Student: The target is the transcriptional regulator MraZ from Roseiflexus sp.

Target sequence: MFLGEYEHTIDDKGRLAIPARFRDALNEGVVITRGFDKCLMGFPRSVWEELARQVSSLPIGSEETRQLQRMLFSGAADMTLDRQGRILIPQNLREFAELGDQAIIAGLNRHFEIWAPRRWQNVLSAMDANASLFAQKLAELRF

Starting minibinder: SGSVNSPLAAVFKFFARLVFEDPDDPNESEEEKRRKRERAEAKVEKFLELYDENRGKGISYSAFLHALARAQ

The predicted pose of the binder on its target:
Amino acid sequence: MFLGEYEHTIDDKGRLAIPARFRDALNEGVVITRGFDKCLMGFPRSVWEELARQVSSLPIGSEETRQLQRMLFSGAADMTLDRQGRILIPQNLREFAELGDQAIIAGLNRHFEIWAPRRWQNVLSAMDANASLFAQKLAELRF
Amino acid sequence: SGSVNSPLAAVFKFFARLVFEDPDDPNESEEEKRRKRERAEAKVEKFLELYDENRGKGISYSAFLHALARAQ
Repeated sequence: MFLGEYEHTIDDKGRLAIPARFRDALNEGVVITRGFDKCLMGFPRSVWEELARQVSSLPIGSEETRQLQRMLFSGAADMTLDRQGRILIPQNLREFAELGDQAIIAGLNRHFEIWAPRRWQNVLSAMDANASLFAQKLAELRF
Repeated sequence: SGSVNSPLAAVFKFFARLVFEDPDDPNESEEEKRRKRERAEAKVEKFLELYDENRGKGISYSAFLHALARAQ
């Protein structure tokens, strides 16, 4: 569904064009929130609802659960694409992911991520350093 | 087995499943959806095992997830 990586600009209002190949999956709305690294995650609304249900089933008395819920939900922005296929990234999320005037949009099948280009290079370097090990281990799983 | 049930581990399992799970077909039976989920969960368990083996080497969750997505 969301495949590949794309480098797009962020305008002076914080708008980022979503790759055209991603837009059909986002017609019902898109949710942007903090990632677990210095990045953002984006979801079709239906996938976001699945995540919300999963997180709601966690034990609320746990401090870890409350911290996770605050991380994912307190900054989440629910929106629709504009006529040019753009989202508006709120300033707090741009600051969290250290986004400047360029971003990498990287697909992860049913969701995507938004990265500062320099930080995405760190991801690529880590992937390259471990690529043969991961490929070997996945081949052992008989997918 | 202790910490694998933490809130963070549960969420990591969710995201790994999103990477491995085939899209739903509106004509799928509930049993077909269940089998799809079970296959994805098996891949997720192996993914988490590999991540645990390698997290001490400084690799981020995001980098590890992207590497496995590309290896499919």

Tutor: All structures and binding changes here come from a model's predictions of each variant's interface, not from measurements.

Student: If you try S6H/L18N in the binder, what outcome for binding do you anticipate?

Tutor: A predicted decline, so the starting sequence remains the working design. Binder L18, in helix 1, rests against target V47 and R110 and makes a backbone hydrogen bond to N109. Asparagine hydrogen-bonds to R110 but gives up the other contacts. Binder S6, in a loop, only grazes target E64, and histidine finds no steady partner. Losing the leucine seems the likelier cause, though this round cannot separate the mutations.

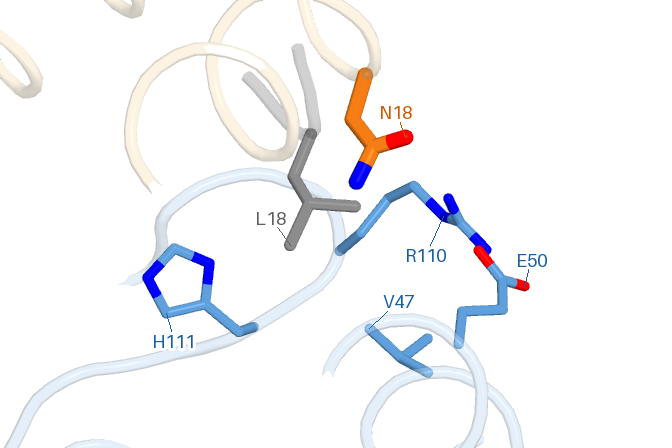
Binder L18N near target V47, E50, R110 and H111, with the old side chain gray, the new one orange and target residues blue. Dashes in these pictures mark polar contacts in a single prediction; the text follows the consensus of the predictions, so the two can differ.

Student: How does S62K compare with the working design in affinity?

Tutor: The predictions match closely, so it isn't kept. Binder S62, in helix 3, hydrogen-bonds to target D37 and touches W115. Lysine trades these contacts for a salt bridge with target E113, apparently an even exchange.

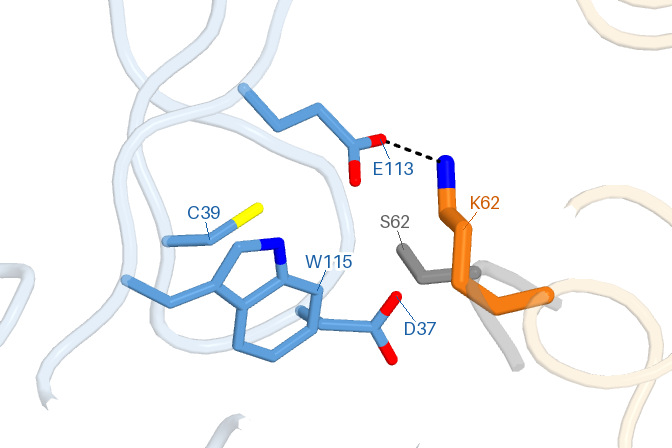
Binder S62K with target D37, E113 and W115.

Student: Is S62E bad news for binding?

Tutor: No, the predicted effect is neutral, and serine stays. Glutamate lies against target D37 and W115, but loses the hydrogen bonds and brings negative charge close to target D37 and E113. The contacts don't explain why that is tolerated.

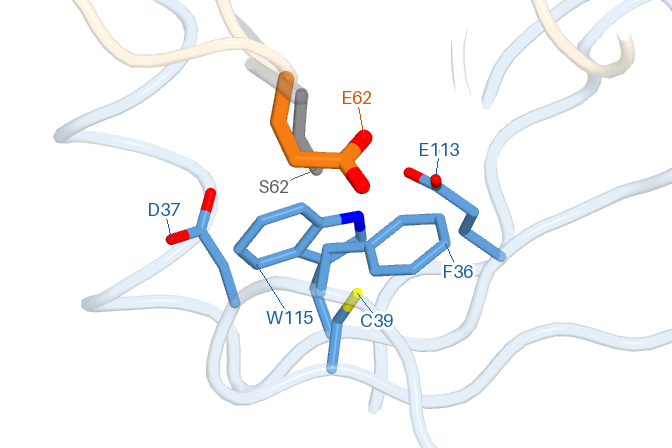
Binder S62E with target F36, D37, E113 and W115.

Student: I'm deciding whether to order V19A/H66V. Does it bind better or worse than the working design?

Tutor: Worse; predicted binding drops, and the pair is set aside. Binder V19 makes a backbone hydrogen bond to target N109. Binder H66, in helix 3, nestles among target L108, W120 and M127 and hydrogen-bonds to E113, which a valine side chain cannot do. The model cannot place this variant reliably, so its contacts are unknown, and neither mutation can be blamed alone.

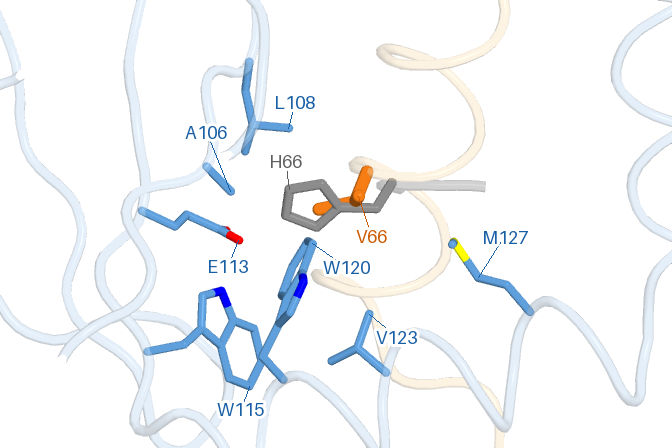
Binder H66V with target L108, E113, W120 and M127.

Student: What would you expect from S60N?

Tutor: Essentially no change in predicted binding, so we keep serine. Either residue at this binder loop position only brushes target D37, which suggests little is at stake.

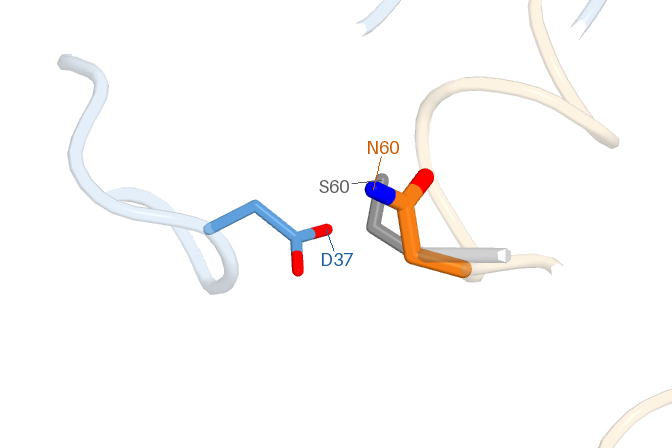
Binder S60N beside target D37.

Student: How does A67F measure up against the working design?

Tutor: Its computed binding is about level, and it isn't adopted. Binder A67, in helix 3, already touches target M127 and F134. Phenylalanine also reaches target A131 and L138, so there seems to be room for a ring, but the added nonpolar contact brings no clear benefit.

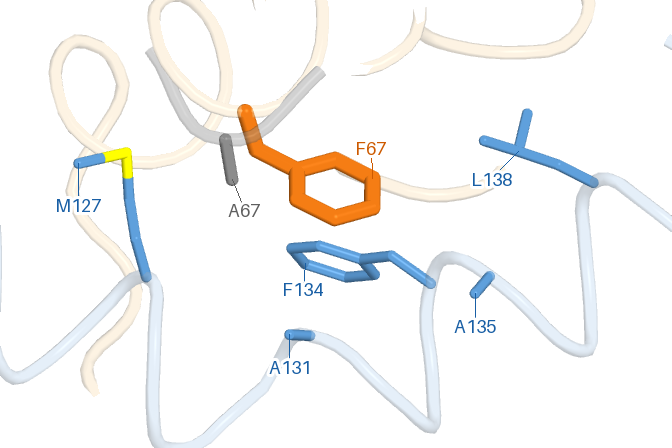
Binder A67F with target M127, A131, F134 and L138.

Student: Frankly, does N54E hurt binding?

Tutor: No, it is predicted to be neutral, and the working design stands. Binder N54, in helix 2, hardly reaches target L133. Glutamate settles against target L133 and K137, forming a salt bridge with the lysine, and binder K46 and E53 gain salt bridges too. Such pairs may barely repay the cost of pulling charges away from water.

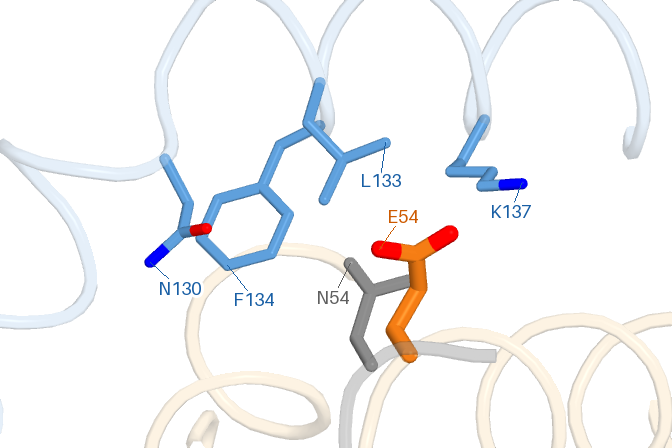
Binder N54E with target L133, F134 and K137.

Student: If I order Q72E, should I expect better or worse binding?

Tutor: Neither; the prediction is about the same, so glutamine stays. This is the binder's last residue, and neither version holds a lasting contact with the target. Binder K43 loses touch with target F143, at no evident cost.

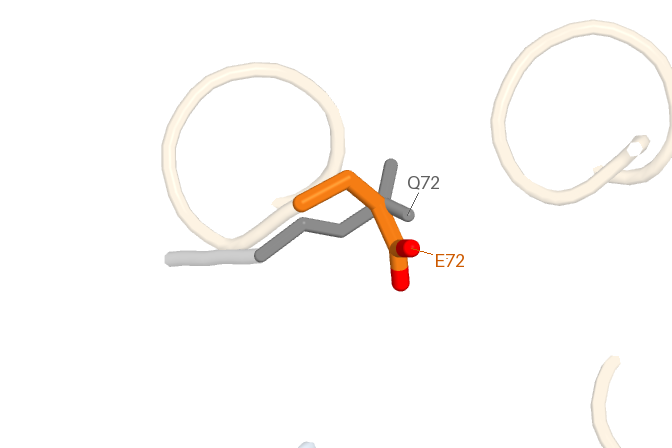
Binder Q72E, with no target residue close enough to draw.

Student: What do you anticipate for L50A?

Tutor: Essentially unchanged binding in the model, and leucine is retained. At this helix 2 position, both side chains meet target K137. A salt bridge also appears between binder E53 and that lysine, which might offset the smaller nonpolar surface.

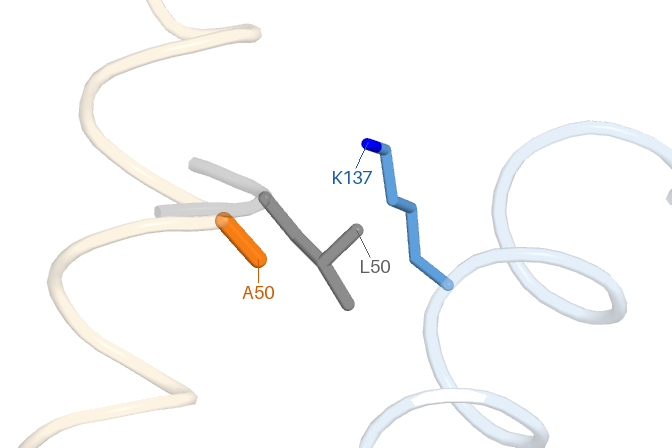
Binder L50A beside target K137.

Student: Where does A63L stand relative to the working design?

Tutor: It is a close match in predicted affinity and isn't carried forward. Binder A63, in helix 3, skims target V123, A126 and M127. Leucine makes fuller contact with target A126, M127 and F134. As with A67F, extra bulk on this helix seems to fit without helping.

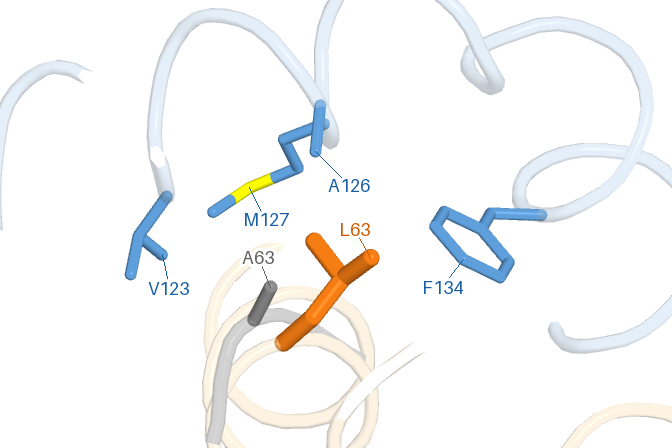
Binder A63L with target V123, A126, M127 and F134.

Student: Is N54I bad news for binding?

Tutor: No, good news: predicted binding rises sharply, and this becomes the working design. Where asparagine scarcely met target L133, isoleucine fits against L133, F134 and K137. Binder F20 and A42 also pick up target L141 and F143, respectively, and binder K46 pairs with target E140, while binder A71 leaves target L138.

Glutamate at position 54 made several of the same contacts without a gain. That suggests the patch rewards a nonpolar side chain that can cover the target's leucine and phenylalanine without burying a charge.

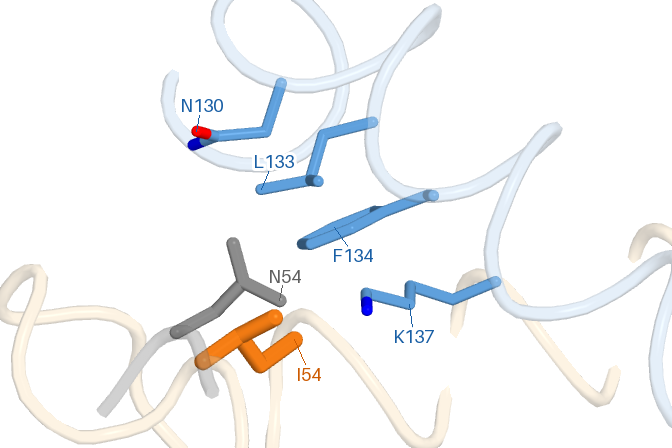
Binder N54I with target L133, F134 and K137.

Student: I'm considering ordering I59M. Is it better or worse than the working design?

Tutor: Worse; modelled binding falls, so isoleucine stays. Binder I59, in the loop before helix 3, leans on target N130 and F134. Methionine keeps N130 but exchanges F134 for M127, and the binder's F20 and A42 contacts disappear, though others form. The branched, less flexible isoleucine may hold this region against the target's ring more effectively.

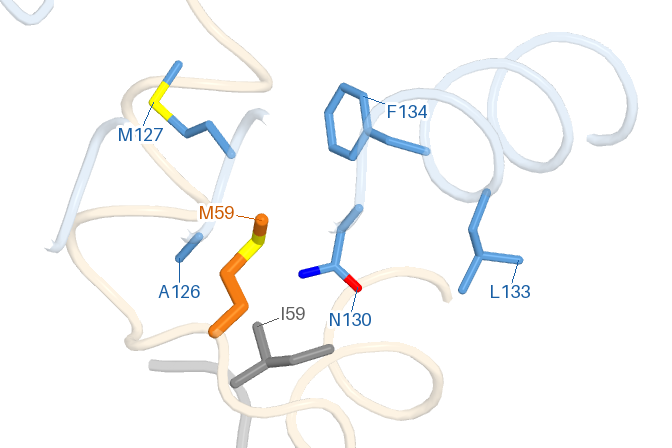
Binder I59M with target M127, N130 and F134.

Student: Suppose you try F15Q. What outcome do you expect?

Tutor: A predicted improvement, and it joins N54I in the working design. Binder F15, in helix 1, contacts target F36, M41, F43, L51 and H111. Glutamine keeps only M41 and H111 from that set, but hydrogen-bonds to target H111 and E113. Nearby, binder F14 gains target V47, and binder L18 gains target F43. The pocket has a polar side that an amide may suit, and removing the ring may let its neighbors settle closer.

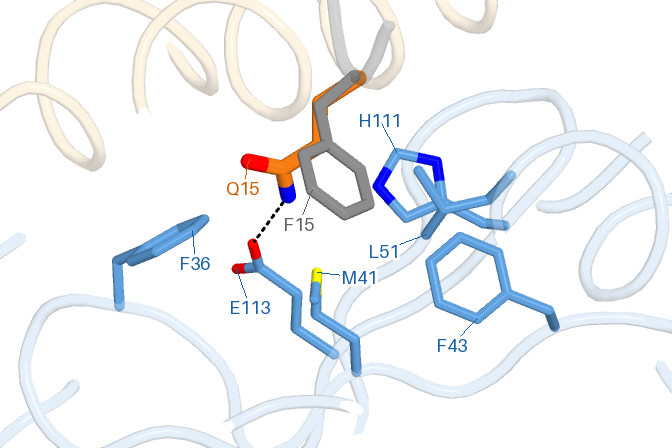
Binder F15Q with target F36, M41, F43, L51, H111 and E113.

Student: How does F14K compare with that design in affinity?

Tutor: It falls short in the prediction, so phenylalanine remains. Binder F14, also in helix 1, spreads over target V47, E50, L51 and Q54. Lysine forms a salt bridge with E50, but loses V47 and sits near the positively charged target R110. Poorer nonpolar coverage and repulsion plausibly outweigh the new pairing.

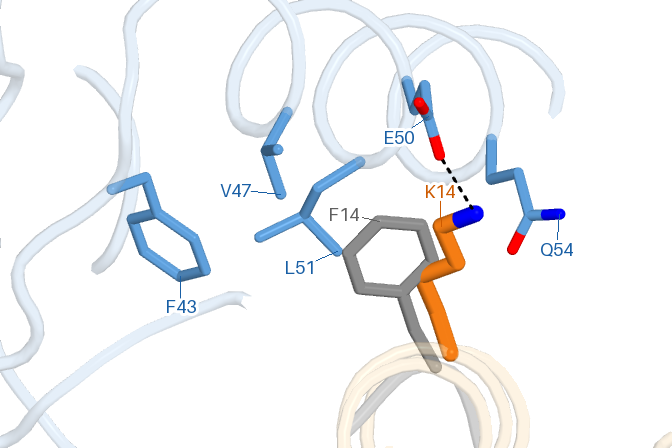
Binder F14K with target V47, E50, L51 and Q54.

Student: Plainly put, does F47I/L50Y harm binding?

Tutor: Yes, predicted binding suffers, and neither mutation is kept. In helix 2, binder F47 touches target L138 and L141, whereas isoleucine reaches only L141. Tyrosine at binder position 50 preserves leucine's contacts with target K137, E140 and L141 and adds a hydrogen bond to E140. However, binder K46 loses its salt bridge to that glutamate, and binder Q15 loses target M41 and E113. Either mutation, or both, could be responsible.

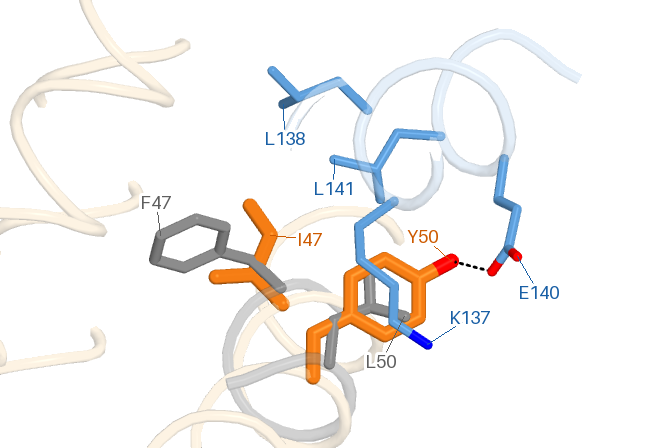
Binder F47I/L50Y with target K137, L138, E140 and L141.

Student: Before I order A9G/Y61F, does it bind better or worse than the working design?

Tutor: Better; predicted binding improves, and both mutations are carried forward. The local contacts don't explain it. Binder position 9, in helix 1, has no steady target partner before or after, and position 61, in helix 3, only grazes target D37 either way.

Elsewhere, binder R39 and A42 gain contact with target F143, and binder K43 hydrogen-bonds to its backbone. Binder Q15 loses its bond to target E113, while binder R17 loses both a salt bridge to target E50 and an unfavorable approach to target R110. The binder may sit slightly differently, but neither mutation can take the credit alone.

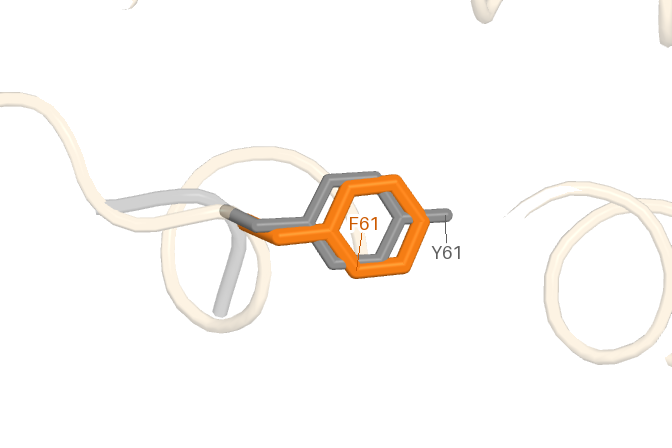
Binder Y61F, with no target residue near enough to show.

Student: Which design comes out best overall?

Tutor: The one carrying A9G/F15Q/N54I/Y61F, which is predicted to bind far better than the start, with a confidently modelled interface.

Its sequence: SGSVNSPLGAVFKFQARLVFEDPDDPNESEEEKRRKRERAEAKVEKFLELYDEIRGKGISFSAFLHALARAQ

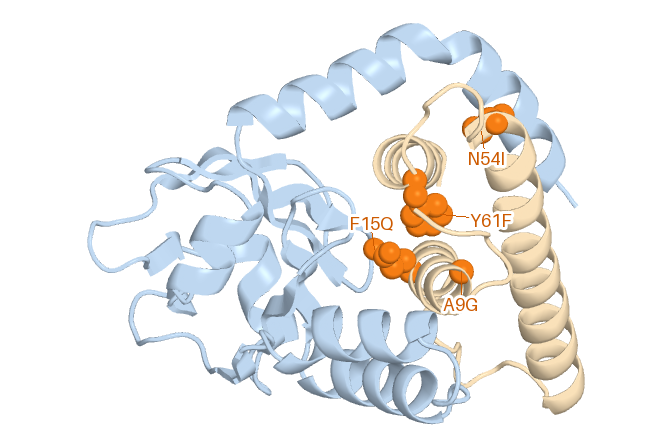
The whole final complex, with the target pale blue, the binder pale orange and side chains that differ from the start as orange spheres.

Student: So what does this target want from a binder?

Tutor: The predictions most clearly favor branched nonpolar side chains around target L133 and F134, with isoleucine at binder positions 54 and 59. In helix 1, they favor phenylalanine at 14 against target V47 and L51, beside a glutamine at 15 that hydrogen-bonds to target H111.

The evidence from paired mutations is less specific. It supports keeping binder L18 against target V47 and R110, binder V19 by target N109, and binder H66 where it can both touch target W120 and hydrogen-bond to E113. It also supports nonpolar binder F47 and L50 along target L141, and taking A9G/Y61F together.

The predictions argue against lysine at binder position 14, methionine at 59, and the pairs S6H/L18N, V19A/H66V and F47I/L50Y. Extra bulk at 63 or 67 and new salt bridges from 54 or 62 leave predicted binding about the same, so an added contact alone is not a reason to keep a mutation.